User: The target is a DUF2218 domain-containing protein from Pseudomonas.

Target sequence: MLYVSQAQISNPQAAAYLARLCQHWGRAARVLYDGRQGVVLDERSRRILRLQGECLQITLQCYDLAALDALECSVGSQLGGLLLDPKQALDWQRCARQQVA

Starting nanobody, numbered sequentially along the chain: QVQLVESGGGLVQAGDSLRLSCAASGLTPFILDLGWFRQAPGREREFVASIDLFYGSTYGTDSVKGRFAISRDNAKNTMYLQMNSLKPEDTAVYYCAADDGTSLSGTFDYWGQGTQVTVSS

Folding the sequences together gives this model.
Amino acid sequence: MLYVSQAQISNPQAAAYLARLCQHWGRAARVLYDGRQGVVLDERSRRILRLQGECLQITLQCYDLAALDALECSVGSQLGGLLLDPKQALDWQRCARQQVA
Amino acid sequence: QVQLVESGGGLVQAGDSLRLSCAASGLTPFILDLGWFRQAPGREREFVASIDLFYGSTYGTDSVKGRFAISRDNAKNTMYLQMNSLKPEDTAVYYCAADDGTSLSGTFDYWGQGTQVTVSS
Repeated sequence: MLYVSQAQISNPQAAAYLARLCQHWGRAARVLYDGRQGVVLDERSRRILRLQGECLQITLQCYDLAALDALECSVGSQLGGLLLDPKQALDWQRCARQQVA
Repeated sequence: QVQLVESGGGLVQAGDSLRLSCAASGLTPFILDLGWFRQAPGREREFVASIDLFYGSTYGTDSVKGRFAISRDNAKNTMYLQMNSLKPEDTAVYYCAADDGTSLSGTFDYWGQGTQVTVSS
């Protein structure tokens, strides 16, 4: 089962947040980045970020629901730190699809 | 511009094999998956199989598991669907598709025009 979760944030610093997140995650994972999009690749999960104007869209893909819960929390915490506002809540929307390995 | 061109469809007998090809061009570095979908007349388009372009992991729907195998030739930017033990129920238009993972719906973002596979009993 592939689980997908998506949230977005509008902020004048969205491009800077994208760059900083990709730089930070690139210390421990493979990251694709071109200034407007970032993808952090792990074997069983993906963090996909897309910038459109001041809107940063964040899409998470995981094959395990508990891992998805943890990833939502981790990304939310890291983004909250960048905004210097730990109360910044992301509104995650989920779906799940059947996929058999 | 992403372009996906399917080939290899045709008319076969139940029990036969076919190999579909998808020639992919214009793939951006942010395309993460290639896959196959199919649509029989009067039915919704359904997922068949996909391959992760970075880790090579493959996924397939239950109805084709053990009969169909997806693979990729990185040097040629070509994806294949090997279809064995074909059944009349496999009759459909088969579509090659590519996904960059940004759609909440979880369907794929780019599509070929399709190739017809017809399996007679």

Advisor: All structures and binding effects here, however plausible, are computed rather than measured.

User: The first mutant combines F30T, T102V and L104N. Binder F30, in CDR1, rests on target L32, Y33, D34 and Q37 to V39. In CDR3, T102 hydrogen-bonds to target Q6 and R50, and L104 touches Q6. Do these edits leave predicted affinity intact?

Advisor: No, predicted affinity drops sharply, and no reliable binding mode emerges. Losing the broad phenylalanine contact could be responsible, but the edits cannot be separated here.

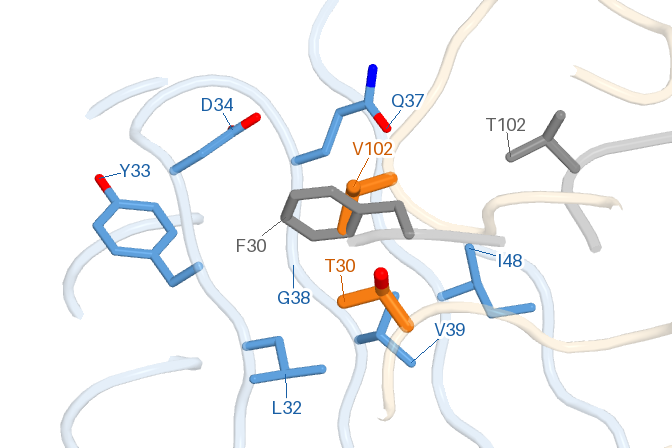
F30T and T102V near target L32, Y33 and V39, with old side chains gray, new ones orange and target residues blue. Dashes in these pictures mark polar contacts in a single prediction; a bond that most other predictions lack is treated as absent in the text.

User: Take T102I alone, removing the hydroxyl beside target R50. Which is predicted to bind more tightly, this mutant or the reference, our best design so far?

Advisor: Neither; they look equivalent in the predictions. Isoleucine keeps the backbone hydrogen bond to target Q6 and lies against I48 and R50. The side-chain bond to R50 seems dispensable, so the starting design remains the reference.

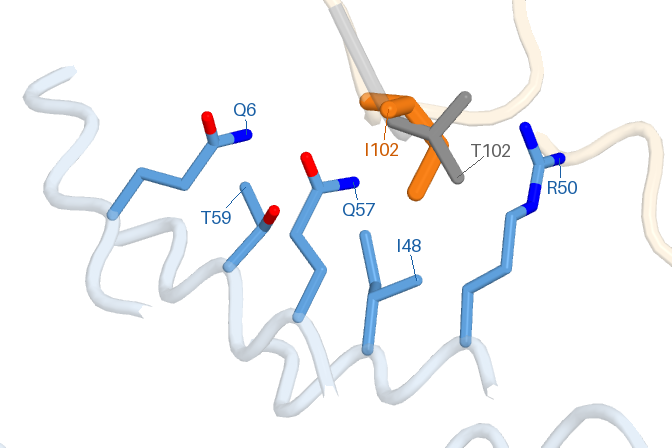
T102I with target Q6, I48 and R50.

User: Suppose someone swaps in F30G, taking the ring off the target patch from L32 to V39. Would that be an upgrade?

Advisor: No, a large predicted downgrade, with no dependable pose. Glycine offers no side chain and loosens the loop. F30 is probably an anchor, and its loss could also account for the first mutant.

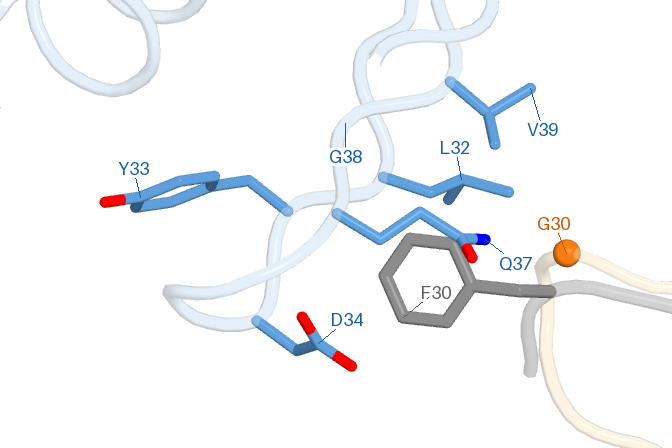
F30G with target L32, Y33 and V39.

User: Next are Y55K, G101T and G106E. Binder Y55, in CDR2, lies along target L41, D42 and E43. In CDR3, G101 grazes target I48, T59 and Q61, and G106 brushes R97. Would these edits be expected to raise or lower binding?

Advisor: They are predicted to lower it greatly, and no convincing complex forms. Lysine might seem suited to the target's acidic D42 and E43, but its own effect is hidden by the simultaneous loss of both glycines.

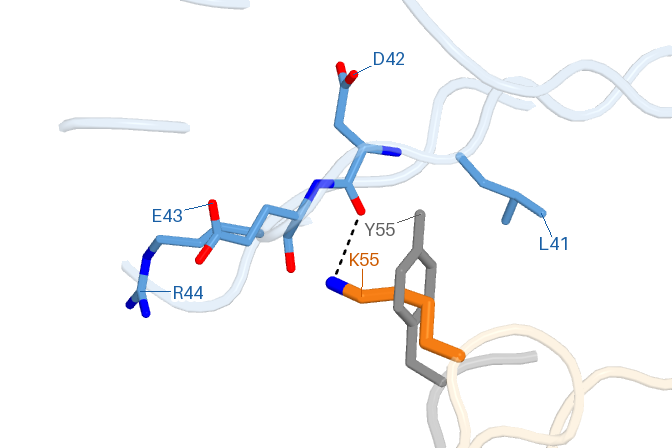
Y55K with target L41, D42 and E43.

User: Binder D33, in CDR1, forms a salt bridge with target R46, D99 has no lasting contact, and G101 sits close to the target's strands. Is the D33L, D99Y, G101A mutant predicted to be the better binder?

Advisor: No, it is predicted to be far worse and has no trustworthy pose. Leucine cannot make the salt bridge, and alanine may crowd position 101, though neither edit is isolated.

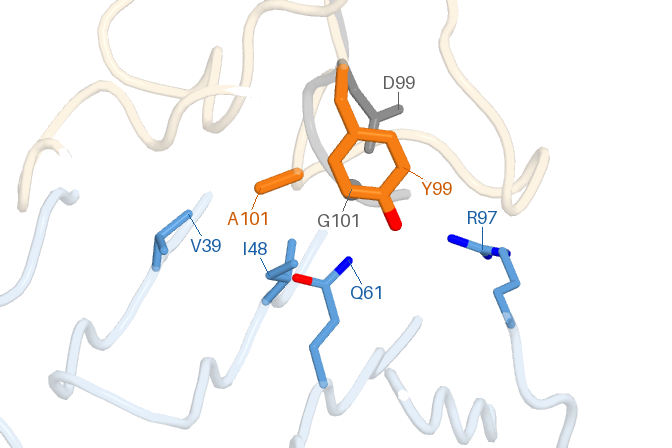
G101A and D99Y laid onto the earlier design's pose, with target V39, I48, Q61 and R97.

User: Does Y55T, which removes the ring lying on target L41 to E43, leave modelled affinity intact?

Advisor: Yes, predicted affinity is essentially intact, and the reference stays. Threonine makes no persistent contact, so the tyrosine appears to contribute little in this design.

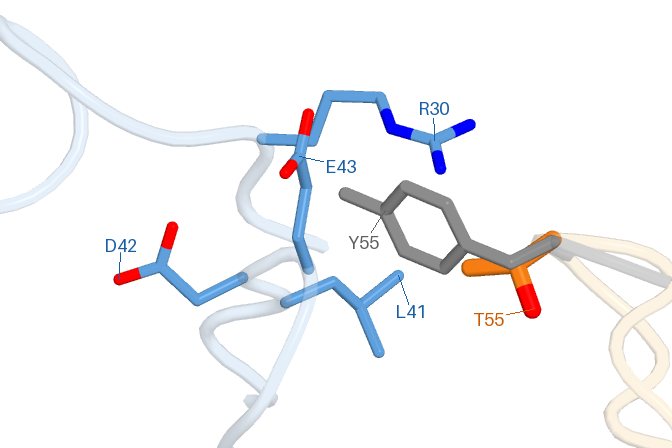
Y55T with target L41, D42 and E43.

User: T102A shortens the side chain that bonds to target R50. Is this mutant or the reference expected to bind more tightly?

Advisor: Neither; the predictions are about level. Alanine still touches target R50 and keeps the backbone bond to Q6, although binder Y59 and G60 lose contacts with target A101 and V100, respectively. As with isoleucine, the backbone seems to matter more than the side chain. The reference is unchanged.

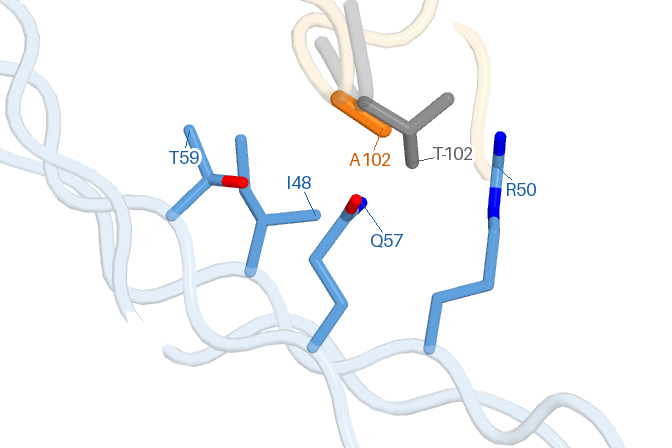
T102A with target I48 and R50.

User: Binder L32 nestles against target V39, R46 and I48, with a backbone bond to R46. Y59 meets target Y63 and the C-terminal tail, and L104 touches Q6. Would L32W, Y59W and L104Y together be an upgrade?

Advisor: No, a severe predicted downgrade, leaving no credible pose. All of these side chains grow, so crowding is plausible, but no single edit can be blamed.

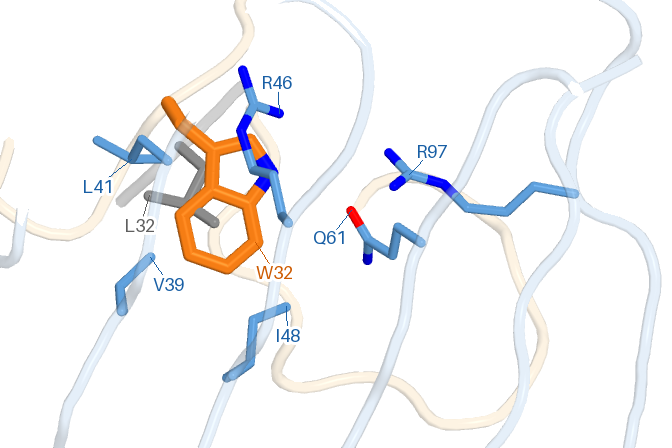
L32W with target V39, R46 and I48.

User: Would G101K alone, at the glycine skimming target I48, T59 and Q61, be expected to raise or lower binding?

Advisor: Lower it substantially, the prediction suggests; the binder finds no settled position. Glycine's light contacts may reflect a lack of room, or the loop may need its flexibility. Either would also fit the mutants carrying threonine or alanine here.

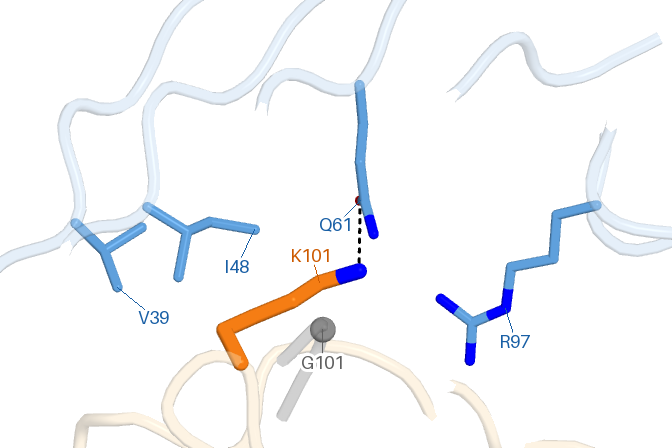
G101K with target V39, I48 and Q61.

User: Binder D100, in CDR3, forms a salt bridge with target R50. Is D100R predicted to be the better binder?

Advisor: Yes, it is predicted to be better, and becomes the reference. The new arginine sits near target R50, where like charges would ordinarily repel. The contacts do not explain the gain, though evidently the model does not need that salt bridge.

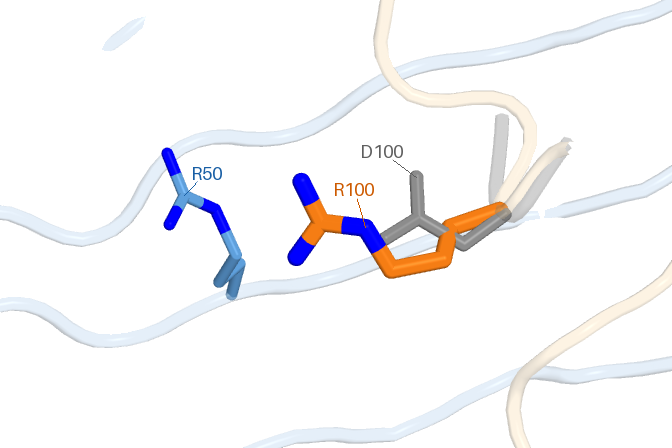
D100R with target R50.

User: Binder S103 makes a backbone hydrogen bond to target R97. Does S103W leave predicted affinity intact?

Advisor: No, computed affinity falls steeply. Tryptophan leans on target R97 and CDR2 picks up contacts, but binder D33 and L32 both lose their bonds to target R46. The bulky ring may disturb the fit well beyond its own position.

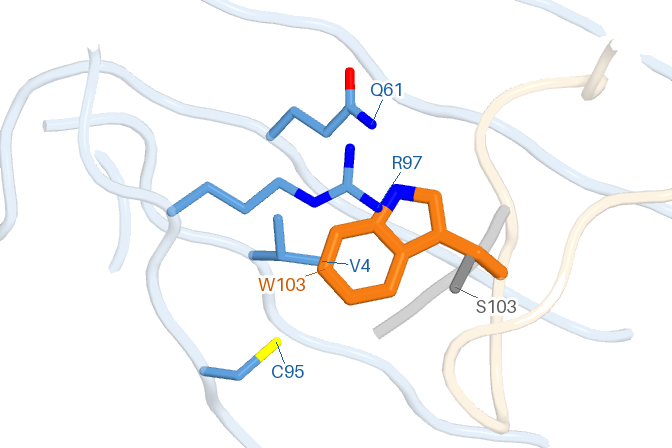
S103W with target V4, C95 and R97.

User: Binder D52, in CDR2, also has a salt bridge with target R46. Which is predicted to bind more tightly, D52Y or the reference?

Advisor: The D52Y mutant, according to the prediction, so it becomes the reference and carries R100 with it. Tyrosine lies against target L41, E43 and R46 and hydrogen-bonds to the D42 backbone. This broader fit probably outweighs the lost salt bridge and a few other losses, including binder L32's backbone bond. Binder D33 still pairs with target R46.

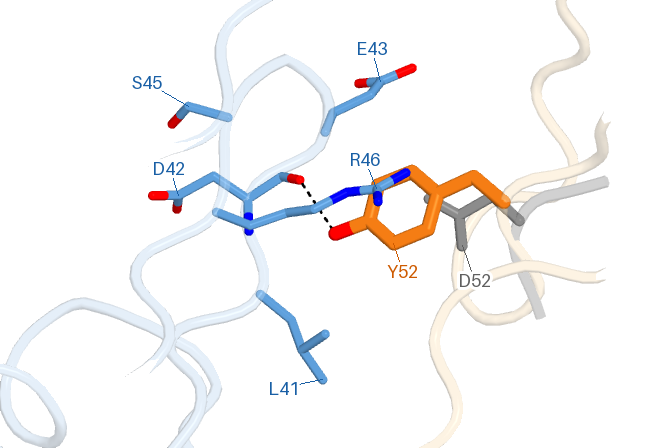
D52Y with target L41, D42, E43 and R46.

User: Suppose someone introduces Y52D, Y55E and S103D. Binder Y52 and Y55 now both cover target L41 to E43 and bond to its backbone, while S103 skims V4, Q6 and R97. Is that an upgrade?

Advisor: No, a major predicted downgrade. The salt bridge from binder D52 to target R46 returns, but E55 only grazes target D42 and E43, and D103 only R97. Undoing a favorable edit and putting acids beside an acidic turn could both contribute.

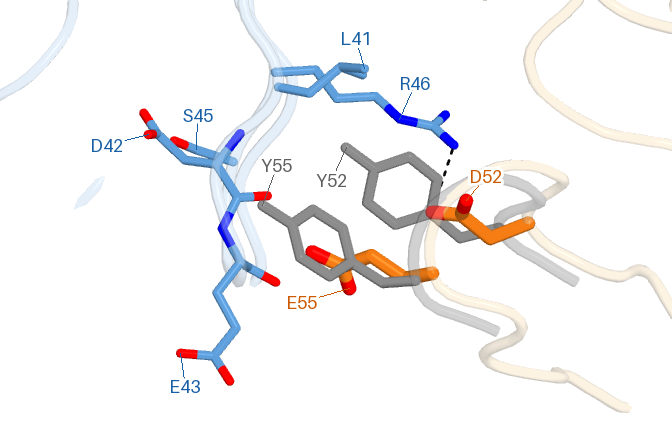
Y52D and Y55E with target D42, E43 and R46.

User: Consider Y52L, Y59S and L104F. Binder Y52 holds that same turn, Y59 now has no stable contact, and L104 covers target V4, Q6 and Q93 to C95. Would binding be expected to rise or fall?

Advisor: It is predicted to fall a long way. Phenylalanine keeps the same partners as L104, S59 merely brushes target A101, and L52 hardly reaches target R46 and Y63. Losing the tyrosine at 52 is a reasonable suspect, though not isolated.

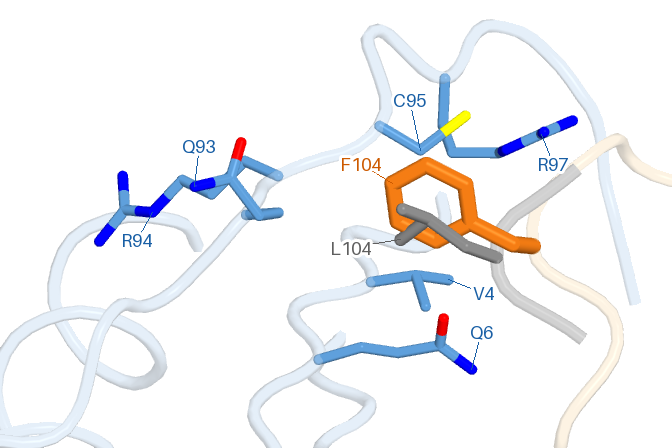
L104F with target V4, Q6 and Q93 to C95.

User: Binder Y55 lies on target L41 to E43 and bonds to the L41 backbone. Is Y55L predicted to be better?

Advisor: No, it is predicted to be much worse. Leucine touches only target E43 and cannot supply the hydroxyl bond. Threonine is tolerated in the starting design, so either Y55 matters more alongside Y52 and R100, or a purely hydrophobic side chain suits this acidic turn poorly.

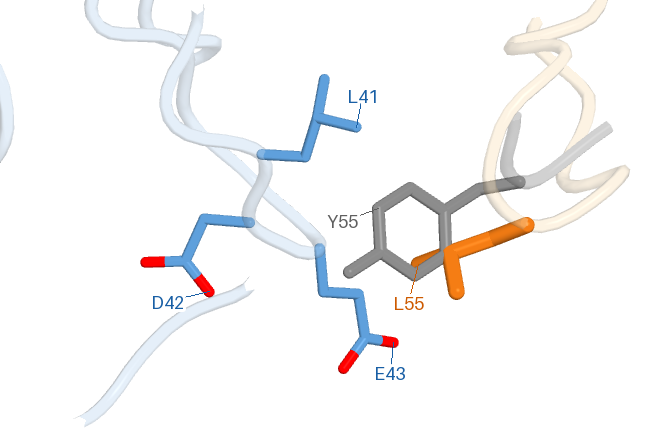
Y55L with target L41, D42 and E43.

User: Does G101V, at the glycine lightly touching target I48, T59 and Q61, leave computed affinity intact?

Advisor: No, modelled affinity drops heavily. Valine presses on target I48 and the binder shifts, costing T102 its backbone bond to target Q6 and F30 its contact with target Y33. This supports the idea that position 101 has little room.

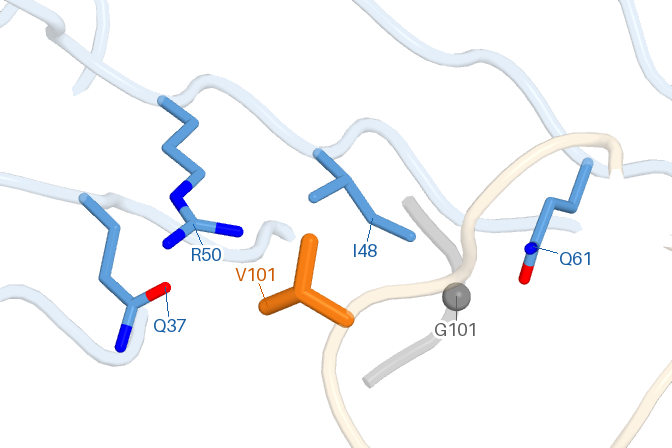
G101V with target I48, R50 and Q61.

User: Now D33N, Y59N and T102I. Binder D33 pairs with target R46, Y59 has no regular partner, and T102 bonds to target Q6 through its backbone. Is the mutant or the reference expected to bind more tightly?

Advisor: The reference, by a wide predicted margin. N33 scarcely meets target R46, although binder Y52 gains a hydrogen bond to it. N59 remains unengaged, and I102 keeps the backbone bond while touching target R50. Since T102I is neutral in the starting design, the lost salt bridge is the likelier cause, though unproven.

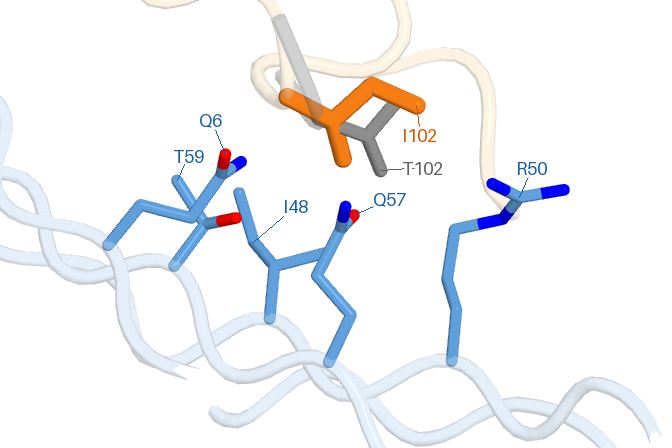
T102I with target Q6, I48 and R50.

User: Suppose D33Y alone replaces the aspartate paired with target R46. Would that be an upgrade?

Advisor: No, a large predicted downgrade. Tyrosine hydrogen-bonds to target R46 and Q61 and touches V100, and binder Y52 also bonds to R46, while L104 loses target Q93. The new contacts apparently cannot replace the negative charge, which fits the leucine and asparagine mutants too.

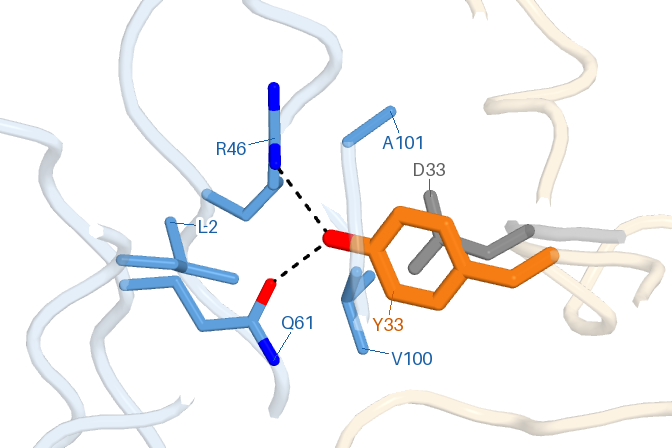
D33Y with target R46, Q61 and V100.

User: Binder F54, in CDR2, rests on target R30 and L41, while Y59 and S105 make no consistent contact. Would F54Y, Y59M and S105T together be expected to raise or lower binding?

Advisor: They are predicted to raise it, and the mutant becomes the reference. Y54 lies on target L32 and L41, M59 meets target Y63, and T105 just brushes V100. Improved packing is a plausible reason, but the credit belongs to the set.

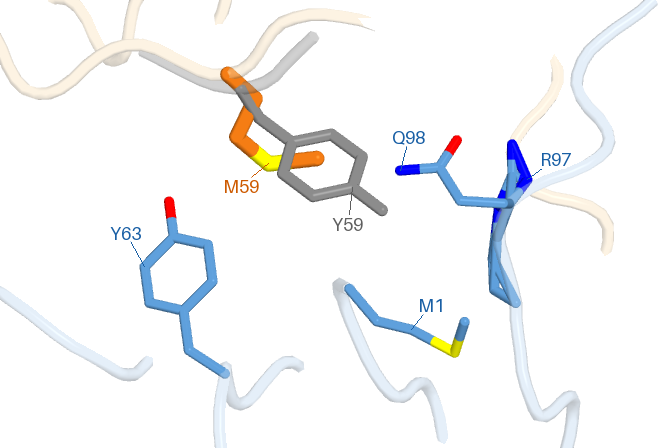
Y59M with target Y63, R97 and Q98.

User: Which design is best overall, and what does this target want from a binder?

Advisor: The best carries D52Y, F54Y, Y59M, D100R and S105T. It has a confidently modelled interface and is predicted to bind far better than the start.

Final sequence: QVQLVESGGGLVQAGDSLRLSCAASGLTPFILDLGWFRQAPGREREFVASIYLYYGSTMGTDSVKGRFAISRDNAKNTMYLQMNSLKPEDTAVYYCAADRGTSLTGTFDYWGQGTQVTVSS

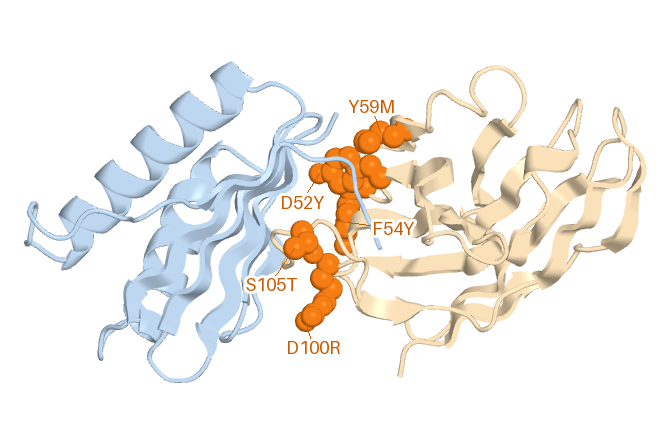
The whole final complex, with the target pale blue, the binder pale orange and side chains that differ from the start as orange spheres.

In CDR1, the predictions favor a large hydrophobic ring at binder position 30 over the target's L32 to V39 patch, and aspartate at 33 facing target R46. In CDR2, they favor tyrosines at 52 and 55, which combine packing with backbone hydrogen bonds along target L41 to E43, although threonine suffices at 55 in the starting design. Y54, M59 and T105 are supported only together.

In CDR3, they favor glycine at 101 and, for unclear reasons, arginine over aspartate at 100. Position 102 accepts threonine, alanine or isoleucine while its backbone holds target Q6. Binder L32 and L104 supply further packing, though neither is edited alone.

The predictions argue against stripping the ring from 30, neutralizing 33, adding a side chain at 101, or placing leucine at 55 or tryptophan at 103. Salt bridges need judging individually, since the one from 33 appears important while those from 52 and 100 are better replaced.